A binder at this site faces a mixed chemical problem: it must cover exposed aromatic and aliphatic side chains while accommodating acidic groups and the polar backbone of a loop. The target is a DUF2171 domain-containing protein from Thermaceae, possibly a single domain of it, and the binder is a nanobody.

Target sequence: MHWQTIDQYEDFQLGTEIVWLSSDGVLRGSISEMAQSPEGTVFWLSCAPFWVKPEAVRHAAAHWKASSFSQPPTHP

Starting nanobody: QVQLVESGGGLVQPGGSLRLSCVASGFTGTFKAANWFRQAPGKEREFVAGVRTETNFIYYADSVKGRFTVSRDDAKNTVYLQMNSLKPEDTGVYYCKRRGPLPWEDLWGQGTQVTVSS

Predicted structure:
Amino acid sequence: MHWQTIDQYEDFQLGTEIVWLSSDGVLRGSISEMAQSPEGTVFWLSCAPFWVKPEAVRHAAAHWKASSFSQPPTHP
Amino acid sequence: QVQLVESGGGLVQPGGSLRLSCVASGFTGTFKAANWFRQAPGKEREFVAGVRTETNFIYYADSVKGRFTVSRDDAKNTVYLQMNSLKPEDTGVYYCKRRGPLPWEDLWGQGTQVTVSS
């Protein structure tokens, strides 16, 4: 098993405010650590007791902007 | 030497309760998480519940929410799993897992058997 810690992945870095799209719903937190594992990049979030894959994580700012003040489409 | 020892398993009827303990010894640092996993015969090991120690955030698998409770006694280096309203589906070997300071420092206990049967 080959692990190494990292401090940046794509547009995420340590301390980034995020939401975790868990099976139970959306949980807000921040990135405490990032690492490369044998199975790919993983994040250690303040809102999870295990490593989370980046695919399940979104920037909190982007998530709120996408979901706030949105109107339904005026045409189907 | 760091060791995790689970205890508290046993045979219980449906609707019953058990309290599992996971005692850590020989460790002087801080664990970053303490988790419970279980493995039923013929199935893969699955997450049950866990706590993120720095934030005290607790996360439960859907199948155990409302029935199981995680707690800690830091003075005893012990994490507990209170299991109420037990079902036959909860049968399995329960493992304690703790994450040390480095990502590759996962520690596992040997497990404790829980059997829920009428």
């Amino acid at each position: 098993m080959h692990w190494q810690t990292i401090d940046q992945y794509e547009d995420f870095q340590l301390g980034t405010e995020i939401v975790w799209l868990s099976s139970d719903g959306v949980l807000r937190g921040s990135i405490s650590e990032m690492a490369q594992s044998p199975e790919g990049t993983v994040f250690w979030l303040s809102c999870a007791p295990f490593w989370v894959k980046p695919e399940a994580v979104r920037h909190a700012a982007a998530h709120w902007k996408a979901s706030s003040f949105s109107q339904p489409p005026t045409h189907p | 030497q760091v060791q995790l020892v689970e205890s508290g398993g046993g045979l219980v009827q449906p609707g019953g309760s058990l309290r599992l303990s996971c005692v850590a010894s020989g460790f002087t640092g801080t664990f970053k998480a303490a988790n419970w996993f279980r493995q039923a015969p013929g199935k893969e090991r699955e997450f049950v519940a866990g706590v993120r120690t720095e934030t005290n955030f607790i996360y439960y698998a859907d199948s155990v929410k409302g029935r199981f409770t995680v707690s800690r006694d830091d003075a005893k280096n012990t994490v507990y799993l209170q299991m109420n309203s037990l079902k036959p589906e909860d049968t399995g070997v329960y493992y304690c897992k703790r994450r040390g300071p480095l990502p590759w420092e996962d520690l596992w206990g040997q497990g404790t058997q829980v059997t829920v049967s009428s």

All structures and binding effects here are computed, and none has been tested by experiment. Substitutions are always in the binder, and each mutant is compared with the working design, the best so far.

Does p.Phe57Tyr/p.Asp106Tyr make the binder less sticky toward the target?

Prediction: No, stickier, and both substitutions are kept. In CDR2, the new hydroxyl group of Tyr57 accompanies a hydrogen bond to the backbone of target Cys47, though contact with target Leu27 goes. Binder Arg52 gains a backbone hydrogen bond while Thr55 loses one. Position 106 in CDR3 has no steady contact before or after, and neither substitution can be credited alone.

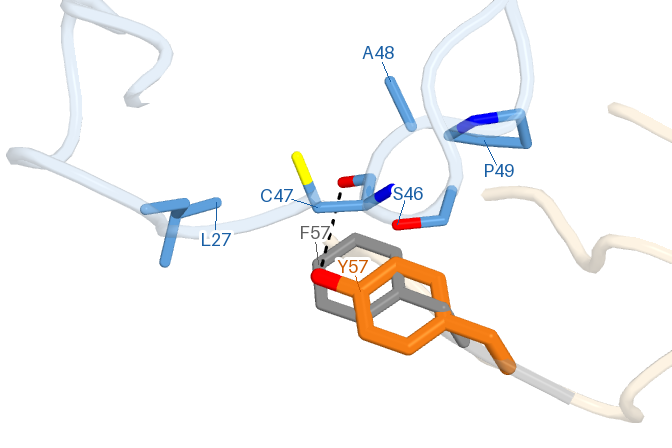
Position 57 in p.Phe57Tyr, old side chain gray and new orange, with target Leu27 and Cys47 in blue. In every panel, a dashed line is a polar contact in that particular model; a bond that most other predictions lack is treated as absent in the text.

Does p.Glu54Ile/p.Pro103Val raise, lower or preserve binding?

Prediction: It lowers binding sharply. In the working design, CDR3 Pro103 rests against target Trp3, Thr5, Ala35 and Trp51, while CDR2 Glu54 has no steady partner. The mutant cannot be placed reliably, so contacts do not explain the loss.

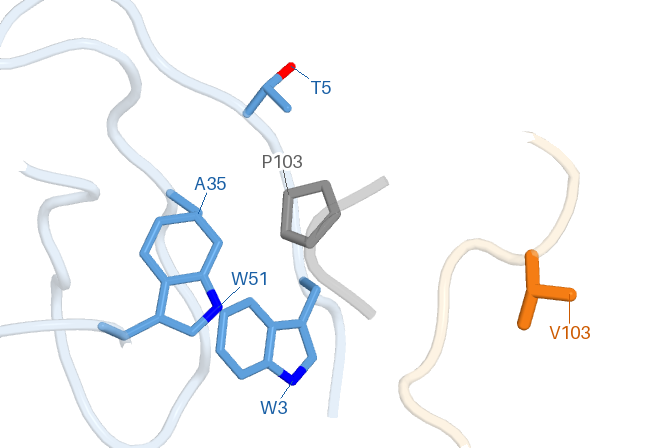
The p.Pro103Val substitution, overlaid on the earlier pose, near target Trp3 and Trp51.

Does p.Ala33Gly/p.Tyr57Phe make a better or a worse binder?

Prediction: A worse binder. Ala33 in CDR1 sits against target Trp44 and Pro49, whereas glycine only grazes that tryptophan. Phe57 gives up the hydrogen bond to target Cys47 but regains target Leu27. The missing methyl group may leave a gap, although its effect is not isolated.

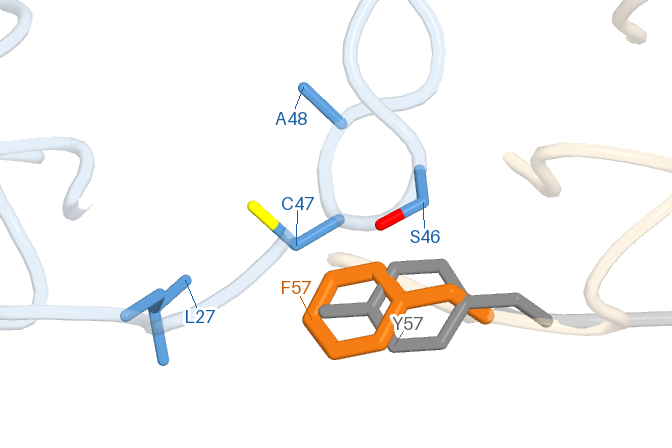
The p.Tyr57Phe substitution beside target Leu27 and Cys47.

What is the verdict on p.Lys32Arg/p.Tyr59Asn?

Prediction: Very unfavourable, with much weaker binding and no dependable model of the complex. Lys32 in CDR1 normally pairs with target Glu33, and Tyr59 in CDR2 covers target Trp20, Leu27, Pro49 and Phe50. Arginine keeps the charge, making the lost ring the likelier cause.

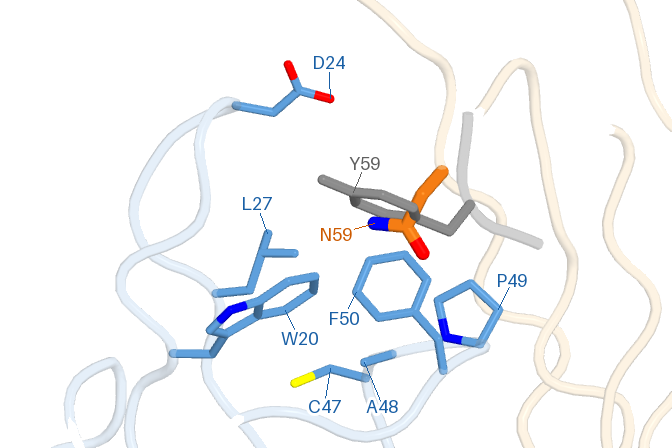
The p.Tyr59Asn substitution among target Trp20, Leu27, Pro49 and Phe50.

How does p.Arg52Asn/p.Pro103Val affect complex formation?

Prediction: Complex formation is favoured, and this becomes the working design. Asn52 in CDR2 sheds arginine's packing but keeps the hydrogen bonds to the backbone of target Leu45 and Ala48. Val103 still touches target Thr5 and Trp51. Binder Glu54 and Thr55 gain hydrogen bonds to target Trp44 and Ser46, respectively, while binder Tyr57 loses its own. A compact amide may let CDR2 settle better against the target loop.

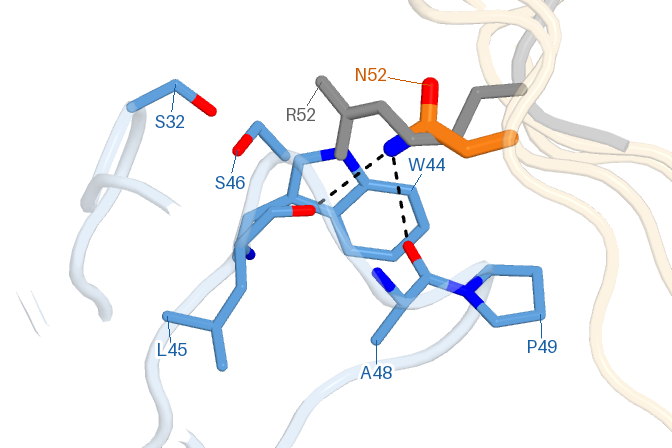
The p.Arg52Asn substitution beside target Trp44, Leu45 and Ala48.

With p.Tyr59Asn/p.Trp104Phe, does the binder become less sticky?

Prediction: Yes, less sticky. Of the broad patch beneath Tyr59, asparagine reaches only target Pro49. Phe104 in CDR3 keeps target Trp3 and adds Trp51, so the uncovered patch probably accounts for the decline.

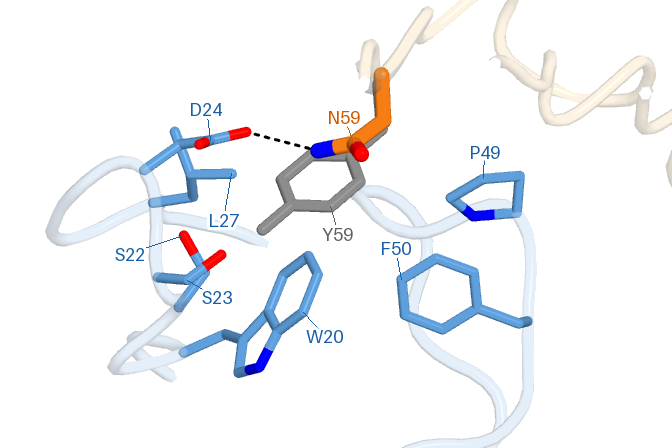
The p.Tyr59Asn substitution facing target Trp20, Ser23, Pro49 and Phe50.

Is binding raised, lowered or preserved by p.Ala33Leu/p.Tyr57Phe?

Prediction: Greatly lowered, with no trustworthy placement on the target. Phenylalanine retains the ring that meets target Leu27 and Cys47, but leucine may be too bulky for alanine's niche against target Trp44 and Pro49.

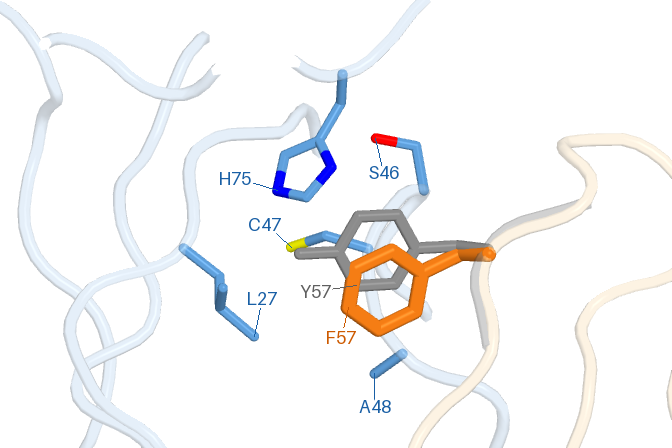
The p.Tyr57Phe substitution, overlaid on the earlier pose, near target Leu27 and Cys47.

Is the p.Tyr57Ser/p.Tyr59Trp mutant a better or a worse binder?

Prediction: Neither; it stays comparable, and the working design is unchanged. Trp59 covers the same patch as tyrosine, without the hydrogen bond to target Ser23. Ser57 loses target Leu27 but bonds to the backbone of target Ser46. Another large aromatic seems acceptable at 59, though the substitutions could offset each other.

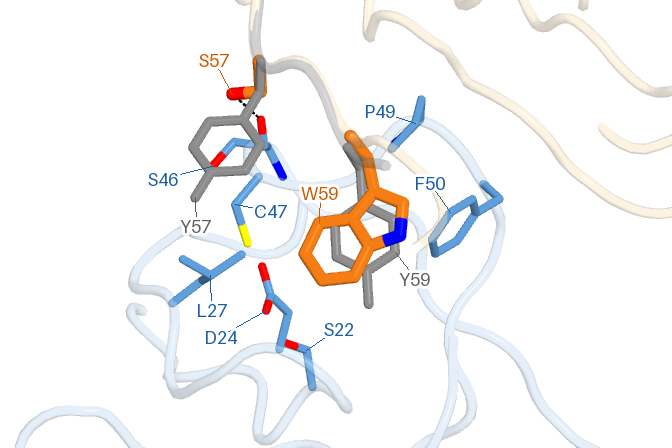
The p.Tyr57Ser/p.Tyr59Trp pair with target Leu27, Ser46 and Phe50.

How does p.Gly50Asp/p.Tyr57Met fare?

Prediction: Very unfavourably, with far weaker binding and no reliable bound arrangement. Gly50 in CDR2 just brushes target Pro49, so aspartate could force both bulk and charge against a nonpolar ring. Methionine also replaces the aromatic contact with target Leu27 and Cys47.

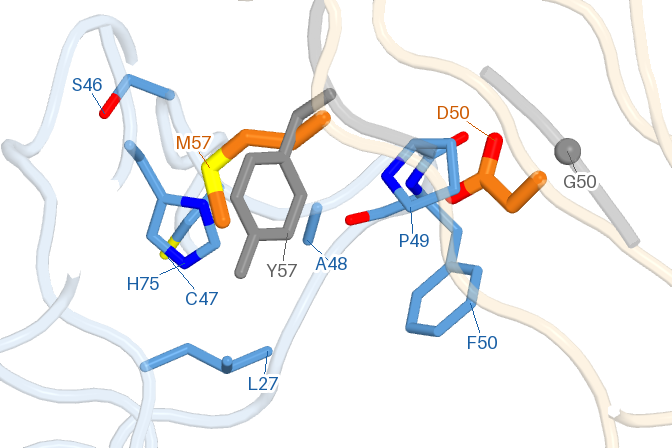
The p.Gly50Asp/p.Tyr57Met pair, overlaid on the earlier pose, near target Cys47 and Pro49.

What does p.Val51Lys/p.Tyr59Val do to complex formation?

Prediction: It is disfavoured. Position 51 in CDR2 only skims target Pro49 with either side chain. Val59 keeps that proline but loses the rest of tyrosine's patch, suggesting that hydrophobicity without reach is insufficient.

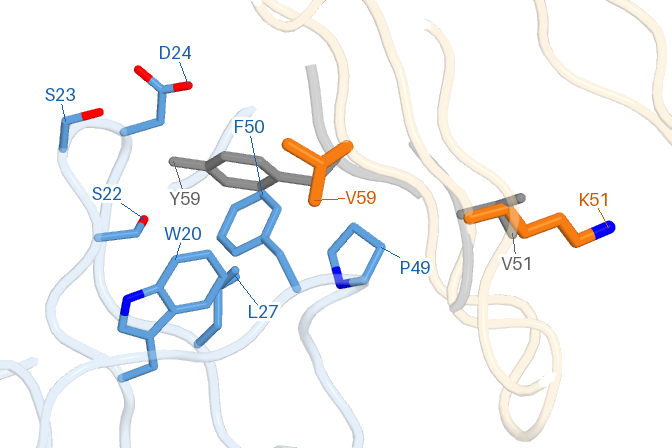
The p.Val51Lys/p.Tyr59Val pair with target Trp20, Pro49 and Phe50.

Does p.Asn52Leu/p.Tyr106Met leave the binder less sticky?

Prediction: Yes, far less, and its position on the target becomes uncertain. Leucine's side chain cannot reproduce the hydrogen bonds from Asn52 to the target backbone. Methionine removes Tyr106, which in the working design now touches and hydrogen-bonds to target Trp51. Either loss could matter.

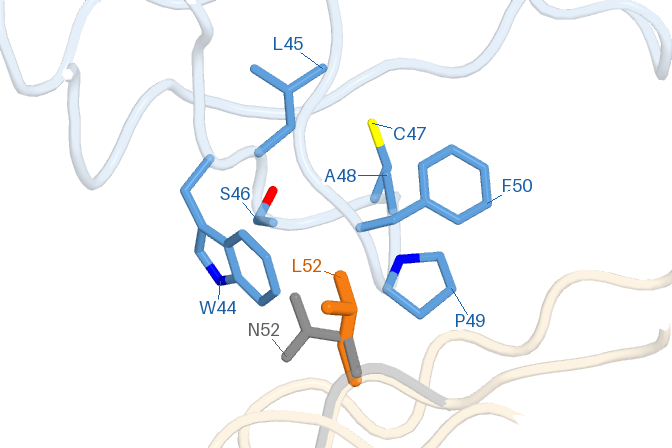
The p.Asn52Leu substitution, overlaid on the earlier pose, near target Leu45 and Ala48.

Does p.Asn52Ser/p.Arg99Thr strengthen, weaken or preserve binding?

Prediction: It weakens binding greatly. Ser52, apparently too short, loses the backbone bonds to target Leu45 and Ala48. In CDR3, Thr99 keeps target Trp44 but forfeits arginine's salt bridge to target Glu33 and its contact with target Trp51.

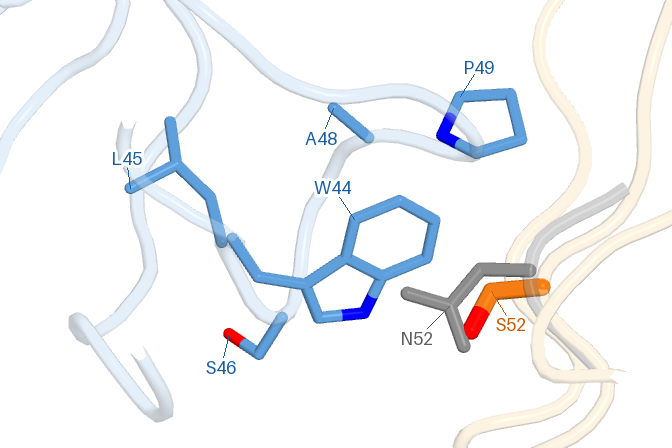
The p.Asn52Ser substitution beside target Leu45, Ala48 and Pro49.

Does p.Asn35Phe/p.Tyr57His yield a better or a worse binder?

Prediction: A much worse binder, with no convincing docked structure. Asn35 in CDR1 hydrogen-bonds to the backbone of target Pro49; phenylalanine cannot, and may crowd it. Histidine also brings a more polar ring toward target Leu27.

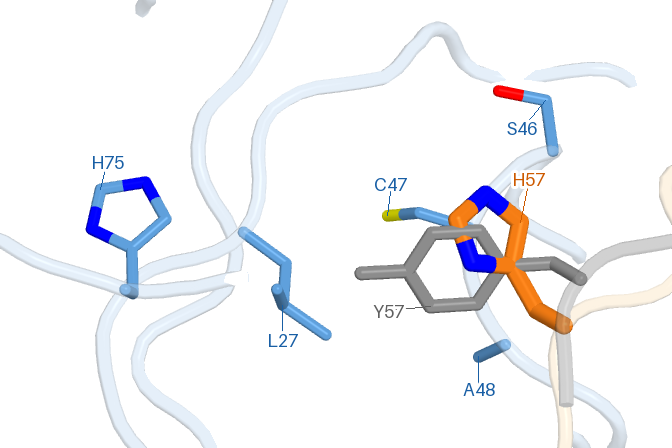
The p.Tyr57His substitution beside target Leu27 and Cys47.

What is the verdict on p.Gly50Pro/p.Tyr57Ile?

Prediction: Strongly unfavourable for binding, and the complex cannot be modelled with confidence. Proline may distort the binder's backbone next to target Pro49, while branched isoleucine may fit target Leu27 and Cys47 less well than a flat ring.

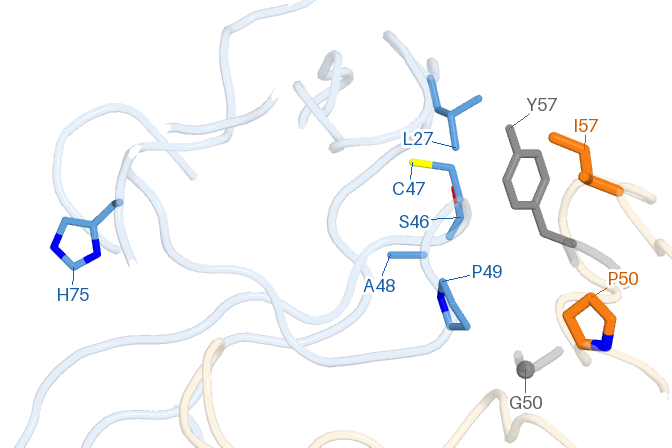
The p.Gly50Pro/p.Tyr57Ile pair with target Leu27, Cys47 and Pro49.

How does complex formation respond to p.Asn35Lys/p.Thr55Leu?

Prediction: It is heavily disfavoured, and no clear binding geometry emerges. Asn35 and CDR2 Thr55 normally bond to the backbone of target Pro49 and Ser46, respectively. Lysine is probably too long for the first role, and leucine lacks a hydroxyl for the second.

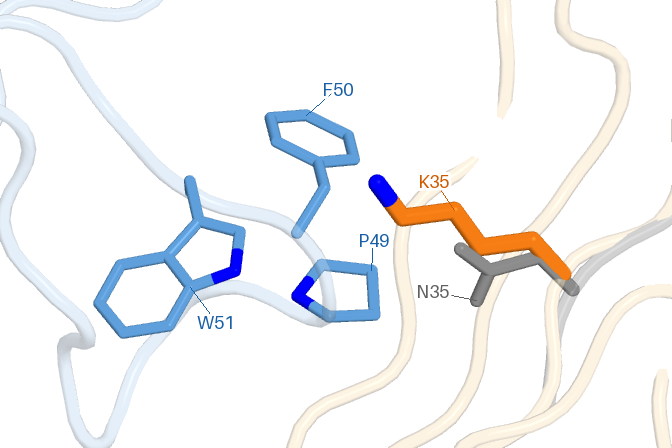
The p.Asn35Lys substitution, overlaid on the earlier pose, near target Pro49, Phe50 and Trp51.

With p.Glu54Ile/p.Tyr57Phe, is the binder less sticky?

Prediction: No, stickier, and both substitutions are kept. Phe57 retains target Leu27 and Cys47, and the hydroxyl it lacks no longer has a hydrogen bond to lose. Ile54 drops the bond to target Trp44 and gains no steady partner, so contacts do not explain the improvement. Both substitutions also appear in poorer mutants, suggesting that context matters.

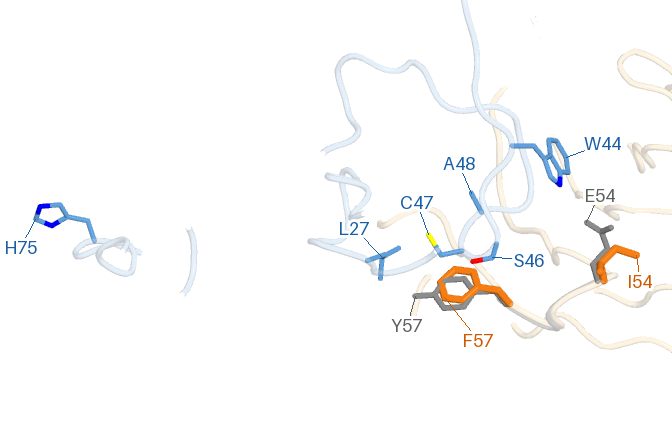
The p.Glu54Ile/p.Tyr57Phe pair with target Leu27, Trp44 and Cys47.

The best design overall is this last mutant, p.Arg52Asn/p.Glu54Ile/p.Pro103Val/p.Asp106Tyr relative to the start. It has a confidently modelled interface and is predicted to bind far better than the starting nanobody.

Final sequence: QVQLVESGGGLVQPGGSLRLSCVASGFTGTFKAANWFRQAPGKEREFVAGVNTITNFIYYADSVKGRFTVSRDDAKNTVYLQMNSLKPEDTGVYYCKRRGPLVWEYLWGQGTQVTVSS

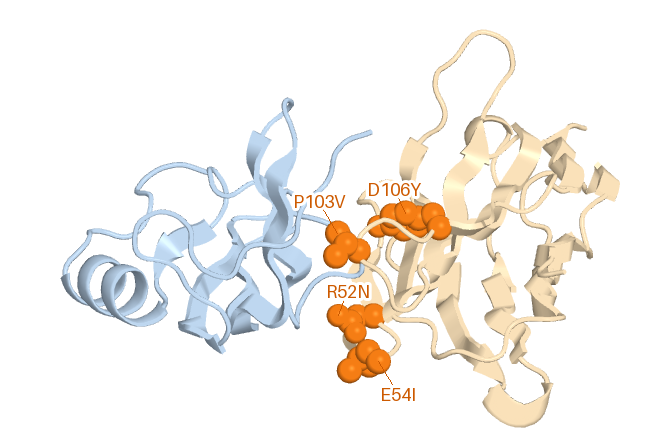
The final complex, with the target pale blue, the binder pale orange and side chains that differ from the start as orange spheres.

The predictions favour a large aromatic at binder position 59 over target Trp20, Leu27, Pro49 and Phe50, and short polar side chains, Asn35, Asn52 and Thr55, along the target backbone from Leu45 to Pro49. The favoured design sets Lys32 and Arg99 against target Glu33, and framework Lys65 against target Asp24. Its Val103, Trp104 and Tyr106 gather around target Trp51, while its Phe57 covers target Leu27 and Cys47.

Because substitutions come in pairs, advice on single positions is inferred. The models favour keeping binder Ala33 and Gly50 as they are, and avoiding small side chains at 59, replacement of the amides at 35 and 52, and loss of the positive charge at 99.